How does a small protein grip a surface where greasy side chains sit right beside charged ones? The site here, on a putative pterin-4-alpha-carbinolamine dehydratase from Propionibacteriales, is mostly helical and mixes leucine, methionine and valine with aspartate, glutamate and arginine. A binder has to cover nonpolar surface without leaving polar groups cut off from both water and a partner.

Target sequence: MAELLTDDQIDAAIRDHLPAWKVAENALVRSVETPTFLDGIRLVATVAQLAESMNHHPDIDIRYTTITFRVSSHEAGGITNDDLVLARHIDTAAA

Starting design, a three-helix minibinder of 65 residues: GPSLAELFMYEGYSESQLERHIRNAERNAREAERRGEDPSQYRRYVRQFEEALRLVRRAAREAAQ

Structure prediction before any mutation:
Amino acid sequence: MAELLTDDQIDAAIRDHLPAWKVAENALVRSVETPTFLDGIRLVATVAQLAESMNHHPDIDIRYTTITFRVSSHEAGGITNDDLVLARHIDTAAA
Amino acid sequence: GPSLAELFMYEGYSESQLERHIRNAERNAREAERRGEDPSQYRRYVRQFEEALRLVRRAAREAAQ
């Protein structure tokens, strides 16, 4: 059962662990620029495998070499611990 | 940086949440094998989720003392 994080918890997580991410419209958002289009597709595929394993999926926007991830917990109506783990994994995969 | 197992523990996952993630990852590994695809990344996630579960169970036992 996922619980909504408070604004203070989210702000602390961004400050301490997710500095590339921002909050926009009740979601965590990050854009990643990849060296090639195919690198972007590989990044998306890596992220998709964890998302399937967690049954928790980001919104993904692909514009050539710019990949934008939007992570939120739609049924909870906000940001939860699943979103934080997914965002940190995306950072690892993008590094 | 922290391993995936550590991320799950730090973010306060319950045993039941981790058990569900394990079941999902195991199912995905089996489905990949059935389709003739490489299941290895899903199996790595299973190991990470199982390690997280061990950490969470250990923390719960210590808190109950």

Every structure and change in binding described here is a computational prediction, not an experimental observation. Each variant is made from the incumbent, the best design so far, and compared with it. Residues belong to the binder unless marked as the target's.

## Positions 28 and 41

Problem: What happens with valine in place of both Asn28 and Gln41?

Solution: Predicted binding is stronger, and the variant becomes the incumbent. On helix 2, Asn28 hydrogen-bonds to the backbone of target Glu52; Val28 rests against that residue while Asn24 takes over the bond. On helix 3, Val41 keeps the contact with target Gln49. Other contacts shift too, and neither edit can be credited alone.

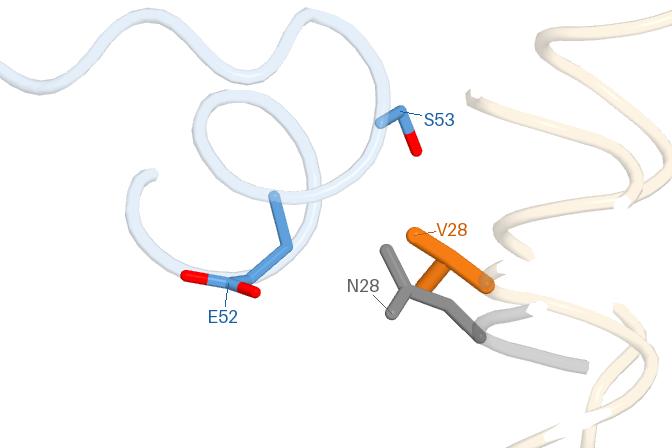
Valine (orange) in place of Asn28 (gray), with target Glu52 and Ser53 in blue. Only one of the repeated predictions is pictured each time, with dashes for its possible hydrogen bonds; the text follows the consensus of the predictions, so the two can differ.

## Positions 21 and 49

Problem: How about tyrosine in place of His21 and glutamate in place of Phe49?

Solution: The pair is predicted to weaken binding. His21, on helix 2, touches target Met54 and hydrogen-bonds to target Asp82, while Phe49, on helix 3, grazes the same methionine. The variant cannot be placed reliably, so the larger ring, the new charge or both could be responsible.

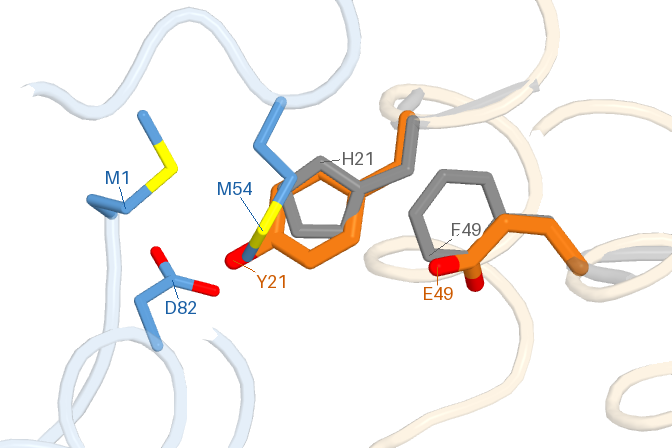
Tyrosine in place of His21 and glutamate in place of Phe49, overlaid on the incumbent's pose with target Met1, Met54 and Asp82.

## Leucine at 25

Problem: What does leucine in place of Ala25 do?

Solution: It gives a predicted loss. Ala25, on helix 2, sits against target Ser53, and the leucine variant has no dependable pose. There may be room for little more than a methyl group.

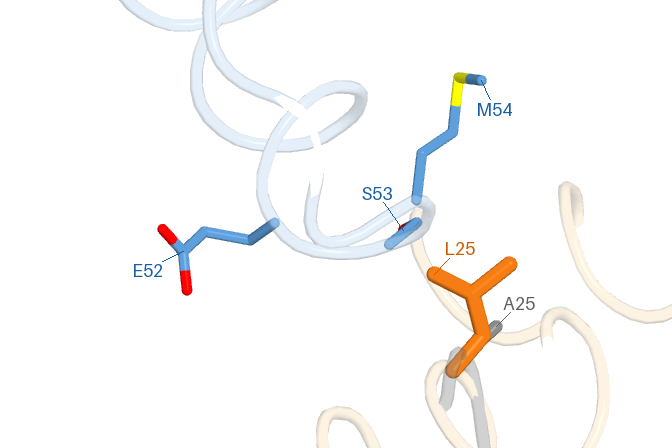
Leucine in place of Ala25, overlaid on the incumbent's pose with target Glu52, Ser53 and Met54.

## Tyrosine at 17

Problem: How does tyrosine in place of Gln17 fare?

Solution: Predicted binding is much weaker. Gln17, on helix 2, only brushes target Met1 and Ala2, yet the edit leaves the binder's placement uncertain. Those light contacts don't explain so large a loss.

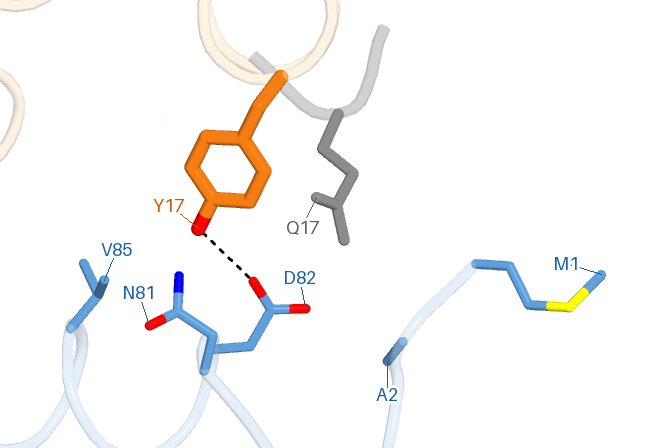
Tyrosine in place of Gln17, with target Met1, Ala2, Asn81, Asp82 and Val85.

## Phenylalanine at 42

Problem: What follows from phenylalanine in place of Tyr42?

Solution: The edit is predicted to be neutral and is not kept. Either ring lies against target Gln49, which suggests that the hydroxyl adds little at this helix 3 position.

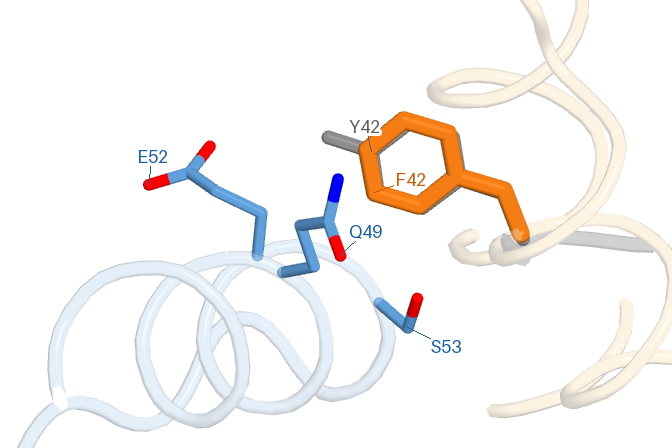
Phenylalanine in place of Tyr42, with target Gln49, Glu52 and Ser53.

## Positions 41 and 49

Problem: What about methionine in place of Val41 with glutamate in place of Phe49?

Solution: Together they are predicted to be deleterious. Val41 meets target Gln49 and Phe49 skims target Met54, but the variant yields no trustworthy complex. Glutamate at 49 now features in two losses, perhaps because charge suits that nonpolar neighbor poorly, though neither variant isolates it.

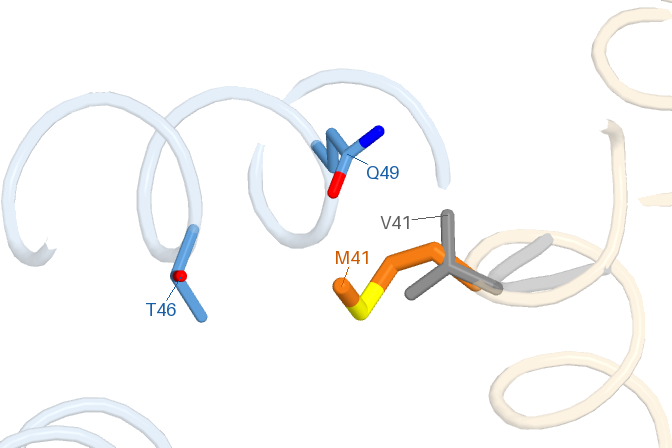
Methionine in place of Val41, overlaid on the incumbent's pose with target Thr46 and Gln49.

## Isoleucine at 25

Problem: How does isoleucine in place of Ala25 compare?

Solution: Predicted binding is weaker than the incumbent's. Alanine's contact with target Ser53 gives way to an uncertain pose. Two differently branched side chains both lose here, which points to size as the likely difficulty.

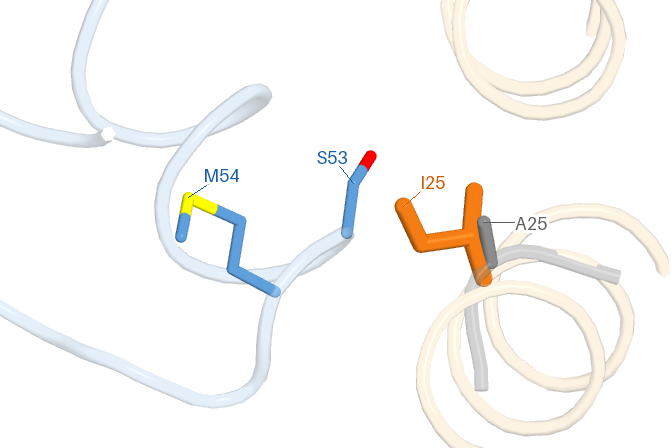
Isoleucine in place of Ala25, overlaid on the incumbent's pose with target Ser53 and Met54.

## Phenylalanine at 6

Problem: What comes of phenylalanine in place of Glu6?

Solution: Predicted binding is about the same, so the incumbent stays. Glu6, on helix 1, just reaches target Arg88, His89 and Thr92, and the ring finds no lasting partner. A hydrophobic group presumably earns little with nothing to cover.

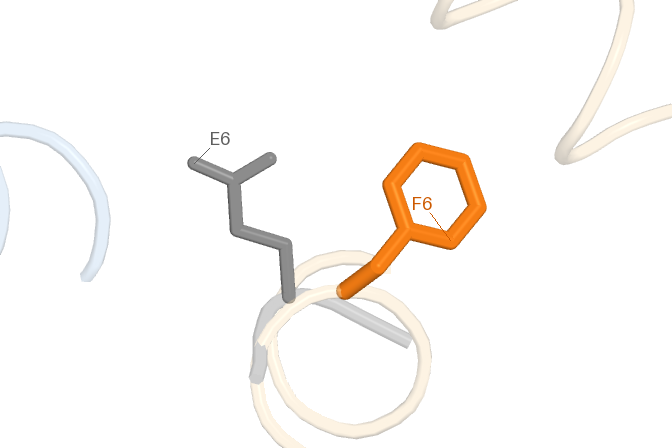
Phenylalanine in place of Glu6, with the old binder overlaid on the new pose and no target residue near enough to draw.

## Tryptophan at 17

Problem: What does tryptophan in place of Gln17 bring?

Solution: It is predicted to weaken binding. Glutamine lightly touches target Met1 and Ala2, whereas the tryptophan variant has no clear placement. As with tyrosine, a bulky ring may be hard to accommodate here.

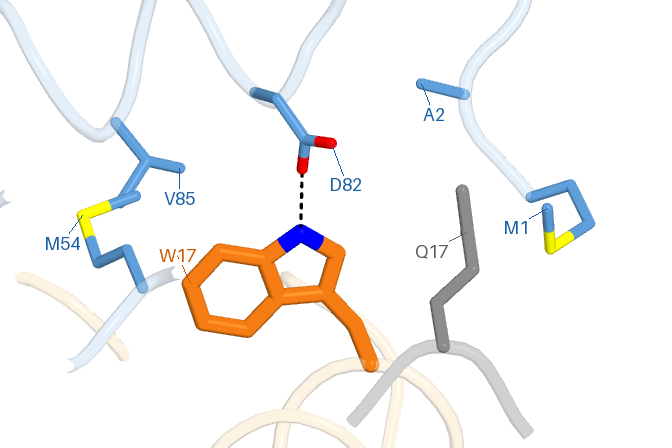
Tryptophan in place of Gln17, with target Met1, Ala2, Met54, Asp82 and Val85.

## Alanine at 10

Problem: What is the effect of alanine in place of Tyr10?

Solution: A large predicted gain makes this the new incumbent. Tyr10, on helix 1, only grazes target His89, and alanine makes no steady contact, but the binder shifts. Leu4 now meets target Leu50, Leu7 meets target Arg88, and Phe8 moves from target His17 to target Val85, while Met9 and Gly12 give up contacts. Removing the ring plausibly lets the helix settle into a better fit.

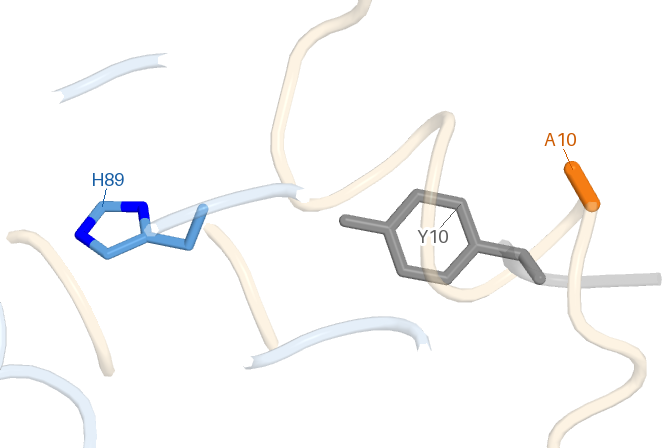
Alanine in place of Tyr10, with target His89.

## Tyrosine at 17, with Ala10

Problem: How does tyrosine in place of Gln17 fare in this incumbent?

Solution: The result is a large predicted loss. Gln17 now hydrogen-bonds to target Asn81, and the tyrosine variant cannot be positioned with confidence. A slim, flexible amide seems to suit this spot better than a ring.

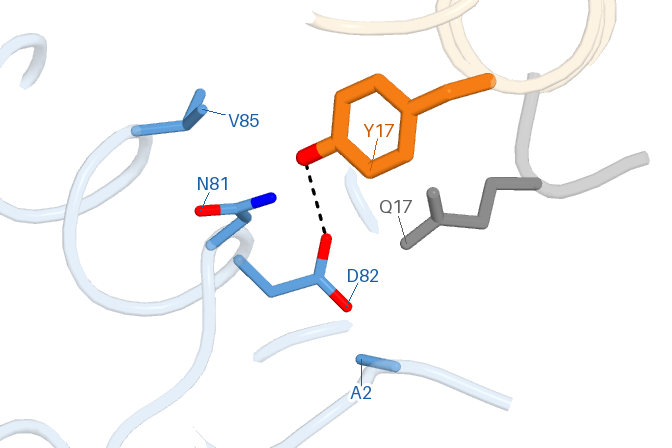
Tyrosine in place of Gln17, with target Ala2, Asn81, Asp82 and Val85.

## Alanine at 49

Problem: What happens with alanine in place of Phe49?

Solution: The edit is predicted to be beneficial and is carried forward. Phe49 lies against target Ser53 and Met54, while alanine has no lasting contact. Tyr45 trades target Gln49 for Met54, Leu4 moves from target Leu50 to His89, and Phe8 leaves target Val85. The smaller side chain may ease the fit, though these exchanges don't clearly explain the gain.

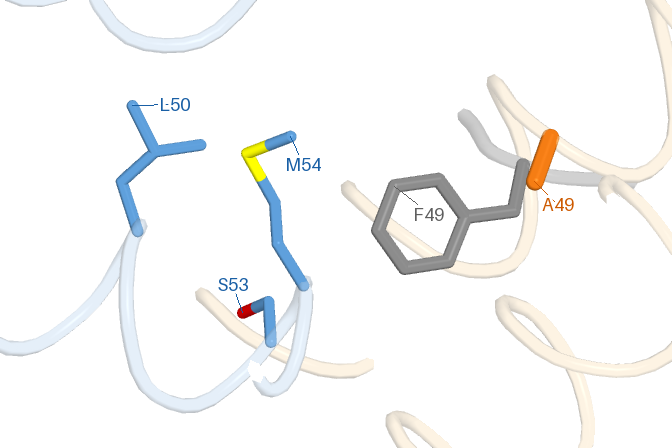
Alanine in place of Phe49, with target Leu50, Ser53 and Met54.

## Positions 13 and 21

Problem: What about phenylalanine in place of Tyr13 with valine in place of His21?

Solution: Predicted binding is far weaker. Tyr13, in a loop, covers target Asn81, Asp82 and Val85, hydrogen-bonding to the first two. His21 touches target Met54 and also bonds to target Asp82. The variant has no reliable pose, perhaps because that aspartate loses two polar partners at once.

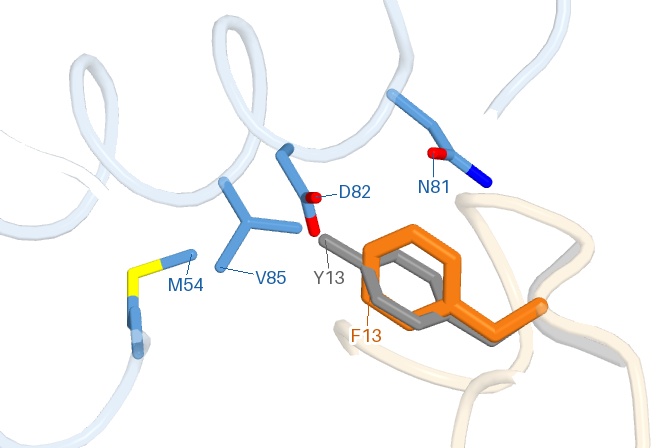
Phenylalanine in place of Tyr13, overlaid on the incumbent's pose with target Met54, Asn81, Asp82 and Val85.

## Aspartate at 7

Problem: What does aspartate in place of Leu7 do?

Solution: It is predicted to be strongly deleterious. Leu7, on helix 1, rests against target Val85 and Arg88. Aspartate keeps both contacts and adds a salt bridge to the arginine and a hydrogen bond to target His89. Those bonds probably cannot repay the cost of losing leucine's nonpolar surface and drawing a charge out of water.

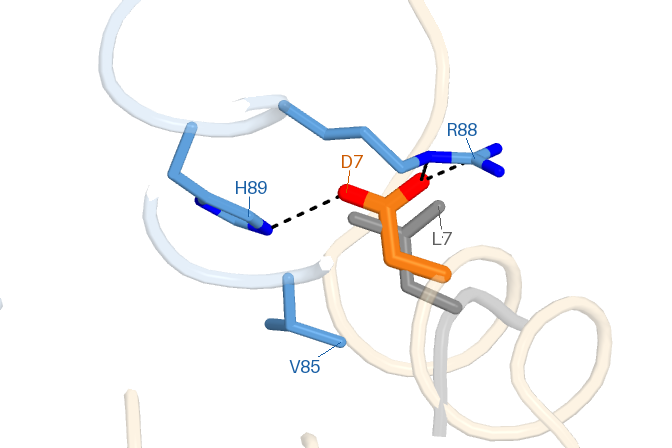
Aspartate in place of Leu7, with target Val85, Arg88 and His89.

## Valine at 21

Problem: How does valine in place of His21 fare alone?

Solution: It is predicted to strengthen binding, giving a new incumbent. Valine keeps the contact with target Met54, a natural nonpolar partner, but drops the hydrogen bond to target Asp82, which gains one from Gln17. Leu4 and Phe8 return to target Leu50 and Val85, while Tyr13 loses its bonds to the target's backbone. The earlier paired loss thus appears to depend on removing Tyr13's hydroxyl.

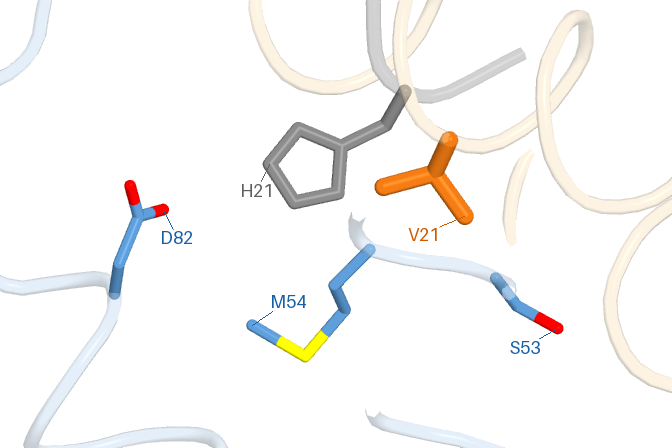
Valine in place of His21, with target Ser53, Met54 and Asp82.

## Positions 8 and 13

Problem: What follows from glycine in place of Phe8 and phenylalanine in place of Tyr13?

Solution: The pair brings a large predicted loss. Phe8, on helix 1, and Tyr13 both cover target Val85, and the tyrosine hydrogen-bonds to target Asp82. The variant's placement is uncertain. Glycine removes a ring and may loosen the helix, while phenylalanine lacks the hydroxyl; either edit or both could be responsible.

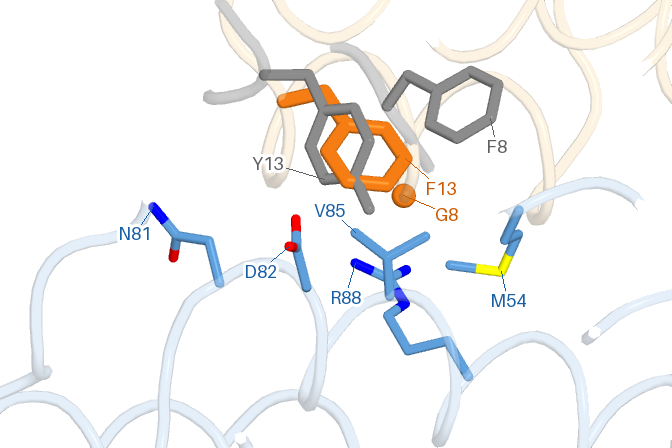
Phenylalanine in place of Tyr13 and glycine in place of Phe8, with target Met54, Asn81, Asp82, Val85 and Arg88.

## Tyrosine at 2

Problem: What comes of tyrosine in place of Pro2?

Solution: Predicted binding is much weaker. Pro2, in the loop before helix 1, only skims target Arg88 and Thr92, and the variant finds no dependable pose. Such faint contacts leave the loss unexplained.

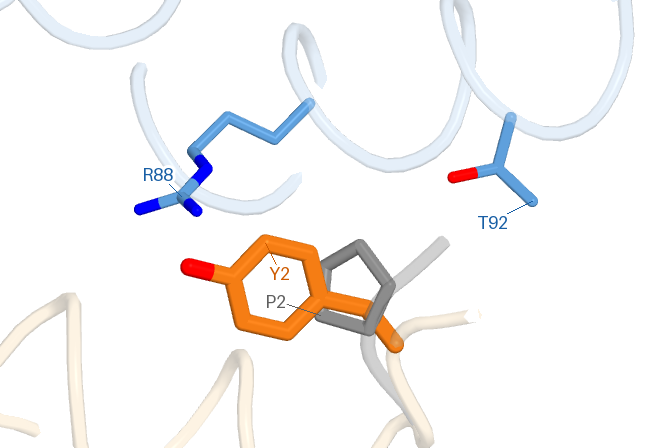
Tyrosine in place of Pro2, overlaid on the incumbent's pose with target Arg88 and Thr92.

## What the target wants

The best design carries alanine in place of Tyr10 and Phe49, and valine in place of His21, Asn28 and Gln41. Its predicted binding is far stronger than the starting design's, and its interface is modelled with confidence.

Final design: GPSLAELFMAEGYSESQLERVIRNAERVAREAERRGEDPSVYRRYVRQAEEALRLVRRAAREAAQ

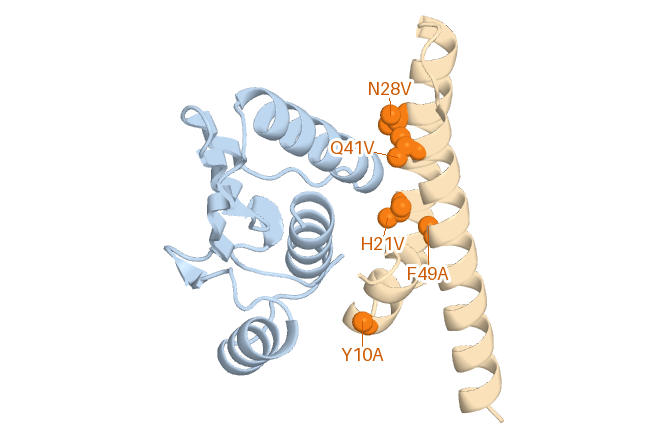
The final complex, with the target in pale blue, the binder in pale orange and the side chains that differ from the start as orange spheres.

The predictions favor a hydrophobic face on helix 1, with Leu4 on target Leu50, Leu7 on target Arg88 and His89, and Phe8 on target Val85. Compact valines at 21, 28 and 41 meet target Met54, Glu52 and Gln49, respectively. Aromatic rings at 42 and 45 also cover that glutamine, with Tyr45 extending to target Leu50 and Ser53.

Around the target's Asn81, Asp82 and Arg88, they favor polar partners. Glu11 pairs with the arginine and Arg20 with the aspartate, Tyr13 hydrogen-bonds to the aspartate, and Gln17 bonds to both it and the asparagine.

Finally, they favor alanine at 10, 25 and 49, and they argue against aromatic rings at 2 and 17, a negative charge at 7 and, on the evidence of paired edits, removing the hydroxyl of Tyr13.